Interviewer: What surface of the target are we looking at?

Designer: A stretch of beta strand, with the helices and loops around it, on competence/damage-inducible protein CinA from Treponema. None of the binders we discuss has been made or tested, so structures and outcomes alike are predictions.

Interviewer: The target sequence is: MIDFELIKKVFFVLRERGIKLITAESLTGGLIASEFTKISGASEVLWGGYIVYTPQAKISLLNIEPDIIDSFGVVSPQTVEAMALGAVKNFFNASCAPEPAVSIAVSGVAGPSSLEGNPPGTVCVSSAFFCPAPSDLKILKKDAFVFKTHTYRFSGSRDEVREQTVNKAFLHVLSLTEKTAAPIRNCRDFKC

The starting minibinder is: MSREEELEEIYEELREELGDDFVEFEDLTPEQQEAVRAARPEGEVLFFIPDDDGVTQVRIRFAN

A model of the two together, with the target as the first chain:
Amino acid sequence: MIDFELIKKVFFVLRERGIKLITAESLTGGLIASEFTKISGASEVLWGGYIVYTPQAKISLLNIEPDIIDSFGVVSPQTVEAMALGAVKNFFNASCAPEPAVSIAVSGVAGPSSLEGNPPGTVCVSSAFFCPAPSDLKILKKDAFVFKTHTYRFSGSRDEVREQTVNKAFLHVLSLTEKTAAPIRNCRDFKC
Amino acid sequence: MSREEELEEIYEELREELGDDFVEFEDLTPEQQEAVRAARPEGEVLFFIPDDDGVTQVRIRFAN
């Protein structure tokens, strides 16, 4: 069920481009980071990650505004984008030499019970990419975060929902960091 | 430059960098439009990628 060939592809793309990975996991409980660390040399890419299983952990560890969770719930595009942002901002606040970075954030209802009116299998996924200047790109030259966010409706058991989330999370990372027609400019040249 | 021109430049840059077939909000189905309305925060650039299992939102948030 977990697509390990996808995970290896993500690793090689990020390593080749000098991009660090940060995870922010709720329903997956650390499974995204755990599967990534099966790759020998994963520490060249994976900087670290967060298990933010409760609302208070999301607020405290990722600096999410409580009003976002109060207004939209823990399973929402708004909350998962805030999780992705908080993870990548924490990386830059901790870094002595800023490097390009991408985060994966996931929050959802693995089941069997519903949560906040969301049926089992409802999972929000967001990935945030930030490439510090200088860059040839007009958008990236403005110190911008680029988010890809999607709300999925997975079928299956609690474990199957968690595994499908891992696969989609890595697809989000890949789509932000790999191009089929016009590759992202090489951020490794920034001497981060 | 106008808001429309700024959005068009951002859109073209994203197409070049990500290779995605972004659409405008008006091209989404009514169900997809409703989901996006519920989710969209104010004051941010937002583009969409529809697929078989929903709509991906692409958001750009400037650091300043």

The binder has 64 residues, so any higher number belongs to the target. Is the first change, R61Y, predicted to strengthen or weaken binding?

Designer: To weaken it, so the starting design stays. Position 61 lies on the binder's second strand. Neither version has a reliable placement on the target, so contacts cannot explain the loss.

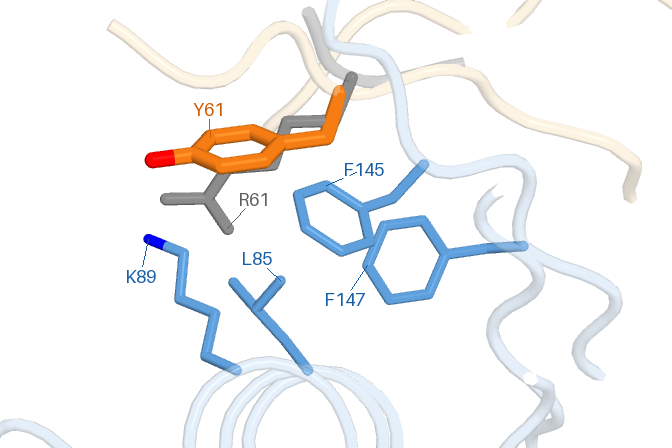
R61Y beside target L85, K89, F145 and F147, with the old side chain gray, the new one orange and target residues blue. In every panel, a dashed line is a polar contact in that particular model; some don't hold up in repeat predictions, and the text doesn't count them.

Interviewer: Where does V58G+A63N stand relative to the best design so far?

Designer: Behind it in predicted binding, and both changes are dropped. Glycine could loosen the second strand, and asparagine adds polarity to the loop after it, but the binding geometry remains too uncertain to blame either.

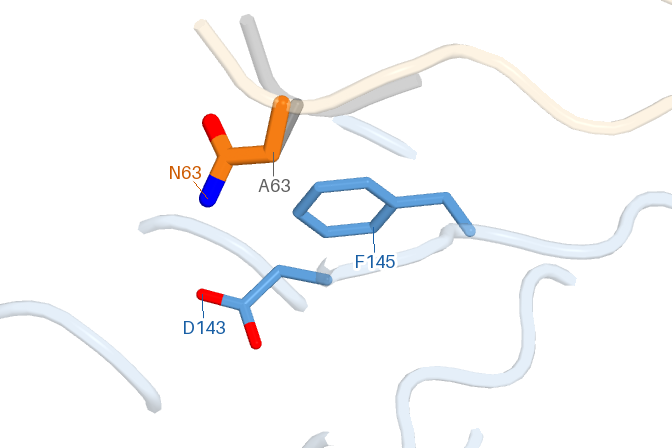
A63N beside target D143 and F145.

Interviewer: What is the predicted effect of L14F on binding?

Designer: Positive, and strongly so. The binder now has a well-defined placement, with F14 on its first helix resting against target L137. The larger ring plausibly helps it settle on this hydrophobic loop. L14F is carried forward.

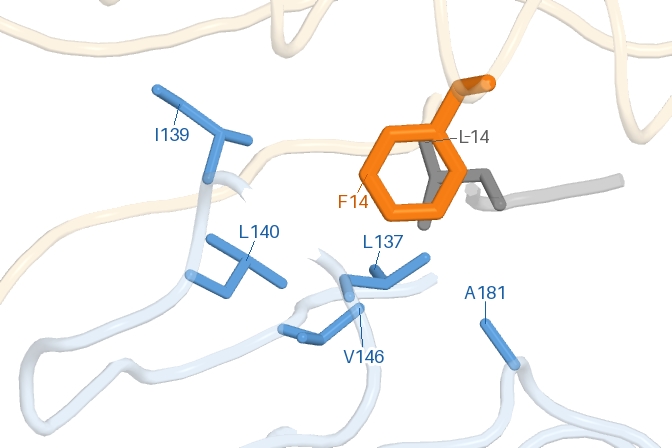
L14F beside target L137, I139, L140, V146 and A181.

Interviewer: Does F14M+R61Q impair binding?

Designer: Yes, predicted binding falls sharply, and neither change is kept. M14 touches target I139 in place of L137. Q61 retains the backbone hydrogen bond to target F145 and adds contact with F147. The whole binder also shifts, reaching target K138 and P77 while its D51 leaves H150. New contacts evidently need not mean a better fit.

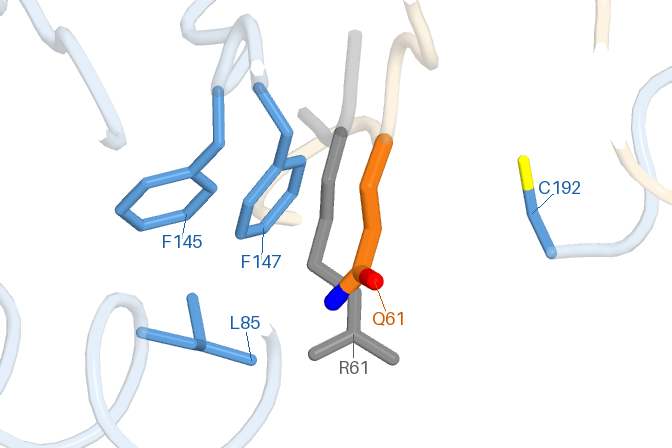
R61Q beside target L85, F145, F147 and C192.

Interviewer: Should P41E+R61M be considered a gain-of-binding variant?

Designer: Yes, it is predicted to gain binding, and both changes stay. M61 keeps the backbone bond to target F145 and nestles against L85 and F147, a greasy patch that should suit methionine better than charged arginine. Position 41, on the second helix, has no lasting contact before or after, though it could act through the fold. Elsewhere, binder L18 meets target P183, and E6 loses its salt bridge to K142.

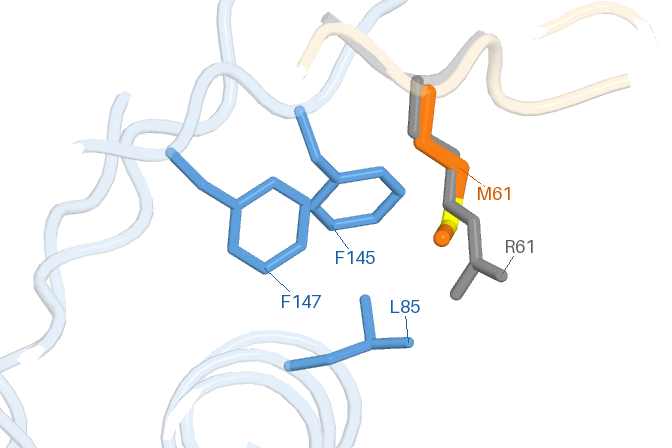
R61M beside target L85, F145 and F147.

Interviewer: Up, down or flat: predicted binding after R59G+F62N?

Designer: Far down, so the pair is discarded. Both sit on the second strand. G59 keeps the backbone bond to target F147 but loses arginine's packing there and its salt bridge to E81. N62 touches target K142, whereas phenylalanine lay against L140 and A144. Backbone pairing seems to need side-chain support, though the step cannot separate these losses.

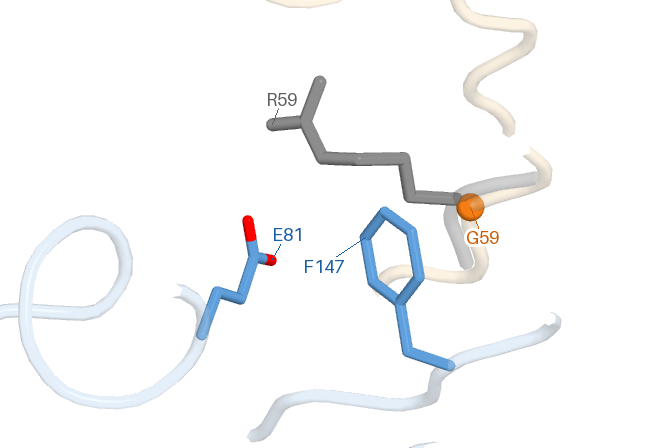
R59G beside target E81 and F147.

Interviewer: Is E17M+L18M expected to strengthen or weaken binding?

Designer: To weaken it, and neither is retained. On the first helix, M17 still touches target P183 but gives up glutamate's hydrogen bond to N186, while M18 loses leucine's contact with P183. A new bond from binder E13 to the K138 backbone apparently fails to compensate.

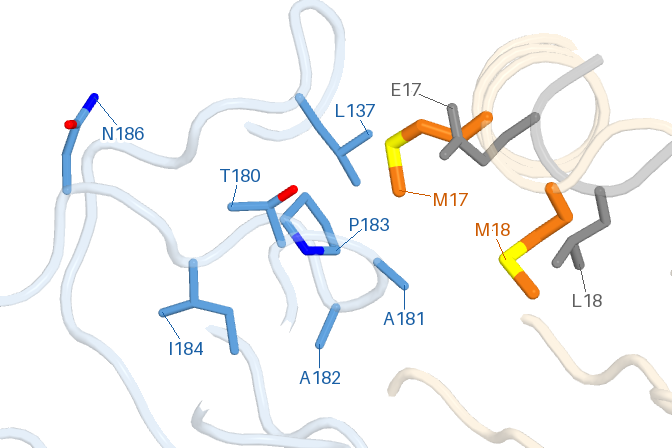
E17M+L18M near target residues including L137, A182, P183 and N186.

Interviewer: Where does A63I stand against the best design so far?

Designer: About level in predicted binding, so alanine stays. This loop residue already bonds to the backbone of target D143 and touches D143 and F145. Isoleucine adds F130 and A144, while binder L18 slips off P183. There seems to be room for bulk here, but no net reward.

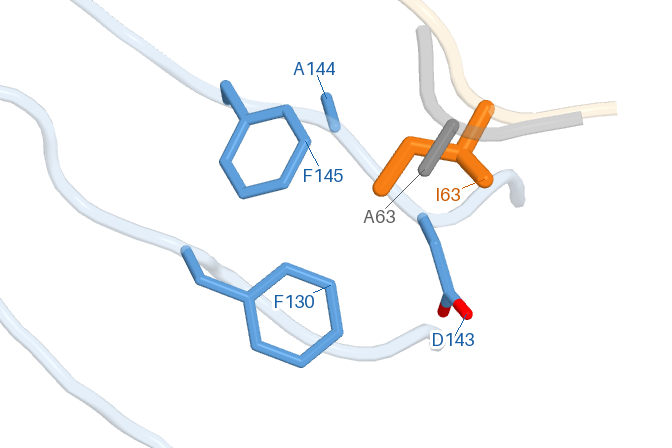
A63I beside target F130, D143, A144 and F145.

Interviewer: What does L18F+V55I do to modelled binding?

Designer: Neutral, and neither is adopted. F18 loses the helix contact that leucine made with target P183. On the second strand, I55 bonds to target H150 through its backbone just as valine did, as one might expect of a similar branched residue. Binder D51 and D53 rearrange around H150 and Y152 without a net gain.

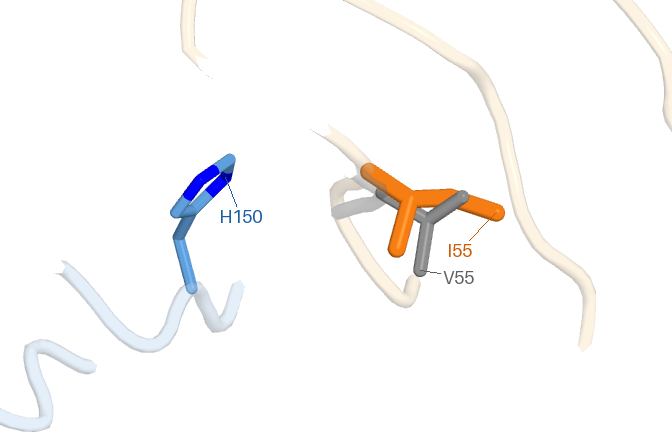
V55I beside target H150.

Interviewer: Does T56V impair binding?

Designer: No, predicted binding is left about intact, though threonine stays. Valine has a similar shape and keeps this strand position against target K148, trading the hydrogen bond to H150 for packing. That bond looks dispensable. Other shifts may cancel out: binder E17 gains a salt bridge to target R185, while R3 approaches the like-charged K142.

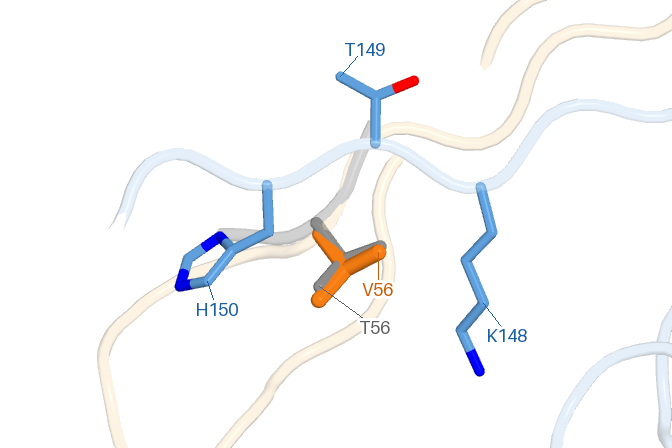
T56V beside target K148, T149 and H150.

Interviewer: Does E13L+Q57Y count as a gain of binding?

Designer: No, it is predicted to lose binding and is set aside. L13, on the first helix, touches target I139 as glutamate did. Y57, on the second strand, keeps its backbone bond to T149 and leans on P77 and E81, but glutamine's hydrogen bond to E81 disappears. Crowding a carboxylate while removing its partner may be costly, although E13L could contribute, and binder L18 also leaves P183.

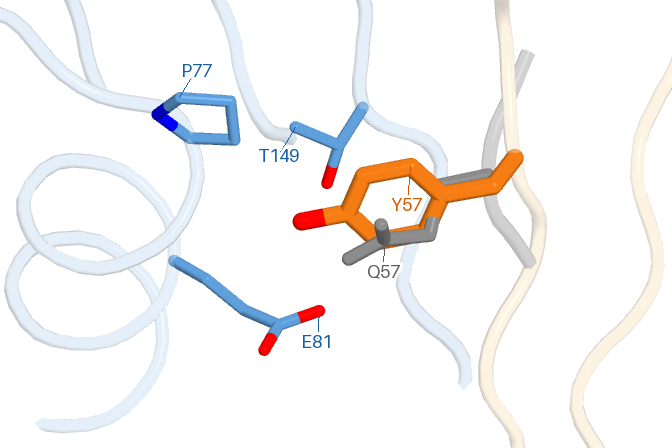
Q57Y beside target P77, E81 and T149.

Interviewer: Up, down or flat after E13G+V58P?

Designer: Predicted binding is steeply down, and both are rejected. Before, E13 rested on target I139 and V58 only grazed F147 and K148; now the binder cannot be placed reliably. Glycine tends to destabilize helices and proline to disrupt strands, so damage to the binder's structure is a reasonable guess.

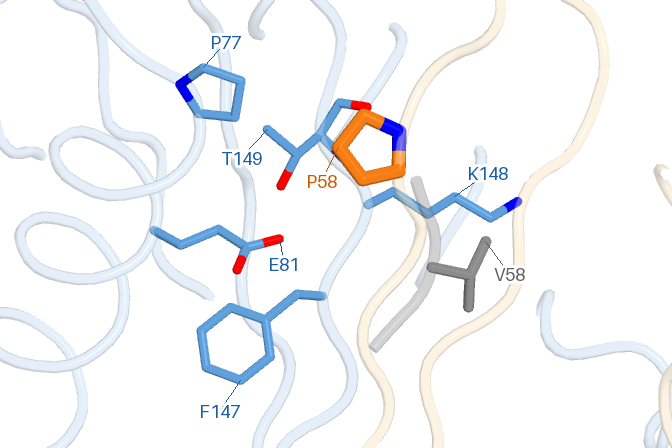
V58P laid onto the earlier design's pose, beside target P77, E81, F147, K148 and T149.

Interviewer: Is D51N+M61F predicted to strengthen or weaken binding?

Designer: To weaken it greatly, so neither goes forward. In the loop between the binder's strands, N51 only brushes target H150, where aspartate sat against it. F61 keeps its backbone bond but lies on F145, leaving L85 and F147. A rigid ring may fit that patch less well than flexible methionine, though the two changes are not separated.

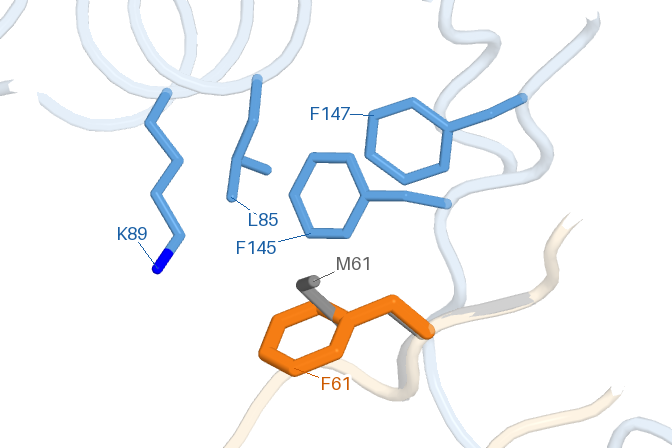
M61F beside target L85, K89, F145 and F147.

Interviewer: Where does F14A+Q57P stand relative to the best design so far?

Designer: Far behind in computed binding, and it is dropped. By now F14 has no persistent target contact, and neither does alanine. P57 loses the side-chain bond to target E81 and the backbone bond to T149, and neighbouring V55 and T56 lose their bonds to H150. Proline has no backbone NH, so it probably unzips this end of the strand pairing, despite new contacts from binder P50, D51 and D53.

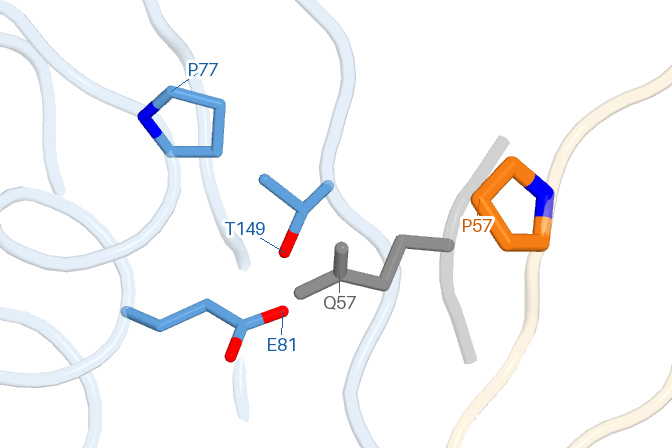
Q57P beside target P77, E81 and T149.

Interviewer: What is the predicted effect of F14L+P50R?

Designer: Positive, and both are carried forward. Neither position 14 nor position 50, on the first strand, holds a target contact before or after. The benefit may be indirect: binder D53 now lies against target Y152, hydrogen-bonds to it and forms a salt bridge with K168, while D51 leaves H150 and I60 leaves V146. Replacing proline may free the loop to reach there. Position 14 is leucine again, so the ring that helped earlier is not essential in this setting.

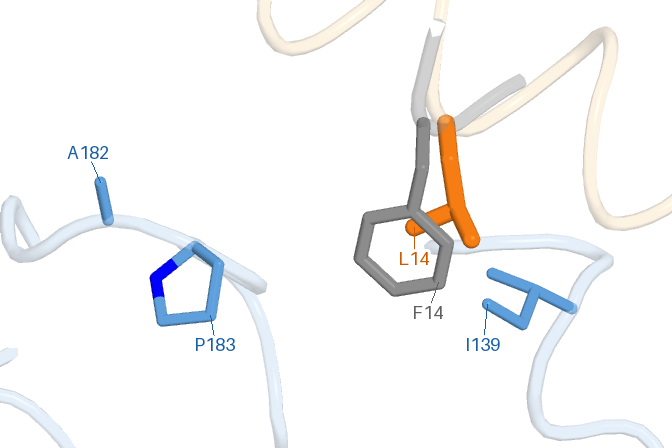
F14L beside target I139, A182 and P183.

Interviewer: Does E13I+M61Y impair binding?

Designer: Yes, modelled binding is impaired, so neither stays. I13 still touches target I139 but cannot make glutamate's hydrogen bonds to the K138 and I139 backbone. Y61 keeps its backbone bond but, like phenylalanine, trades L85 and F147 for F145. Either loss could explain the result.

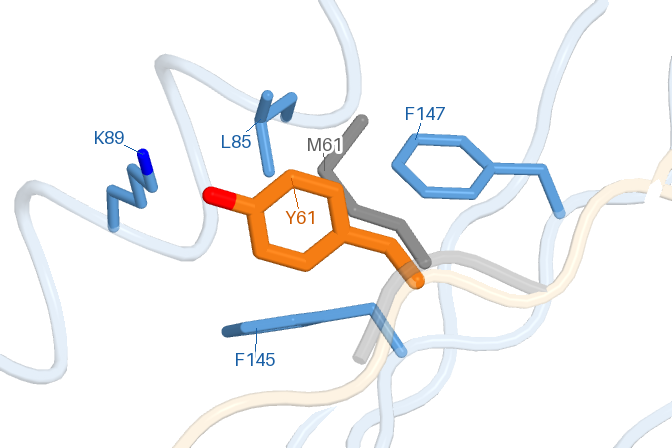
M61Y beside target L85, K89, F145 and F147.

Interviewer: Should F62W be considered a gain-of-binding variant?

Designer: No, it is predicted to be neutral, and phenylalanine remains. Tryptophan keeps the contact with target A144 and loses the one with K142, which suggests that either aromatic ring can serve here.

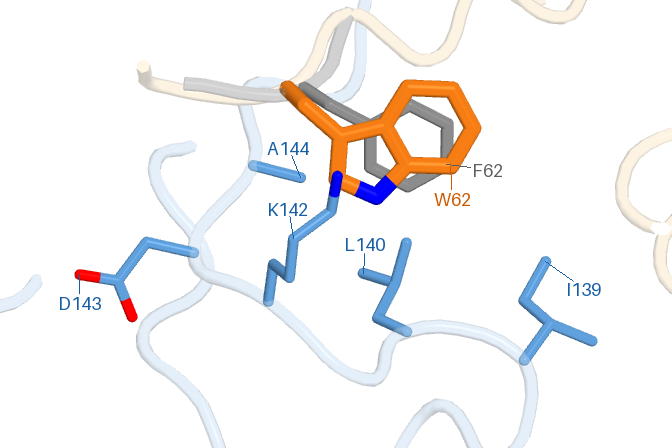
F62W beside target I139, L140, K142, D143 and A144.

Interviewer: Which design comes out best overall?

Designer: The one carrying P41E+P50R+R61M relative to the start, with far better predicted binding and a confidently modelled interface. Its sequence is: MSREEELEEIYEELREELGDDFVEFEDLTPEQQEAVRAAREEGEVLFFIRDDDGVTQVRIMFAN

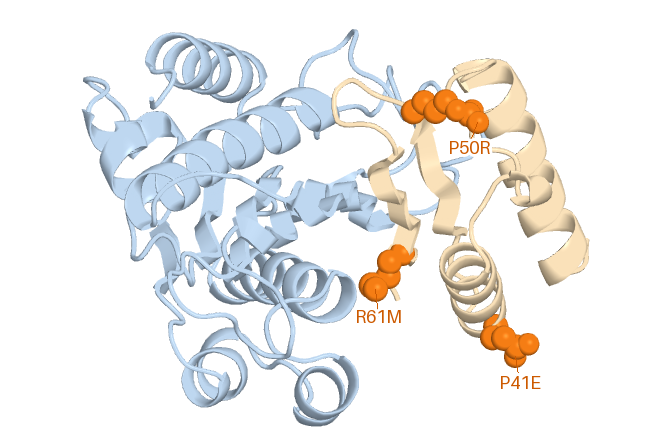
The final complex, with the target pale blue, the binder pale orange and side chains that differ from the start as orange spheres.

Interviewer: What does this target want from a binder?

Designer: The predictions favor a strand that pairs with the target's own, with backbone bonds from binder positions 55, 57, 59, 61 and 63 to target H150, T149, F147, F145 and D143. Along it, they favor polar partners for target E81, as Q57 and R59 provide, a flexible hydrophobic side chain at 61 for L85 and F147, and an aromatic ring at 62 against A144.

Around that strand, acidic binder residues appear useful: D53 for target Y152 and K168, E13 for the K138 and I139 backbone, and E17 for R185. Binder I10 adds hydrophobic contact with I139. Extra bulk at 62 or 63 brings no predicted gain.

Most losses come from paired changes, so the cautions are inferences. The predictions disfavor glycine or proline in the pairing strand, aromatic rings at 61, and replacing the hydrogen-bonding side chains at 13, 17 and 57 with greasier ones.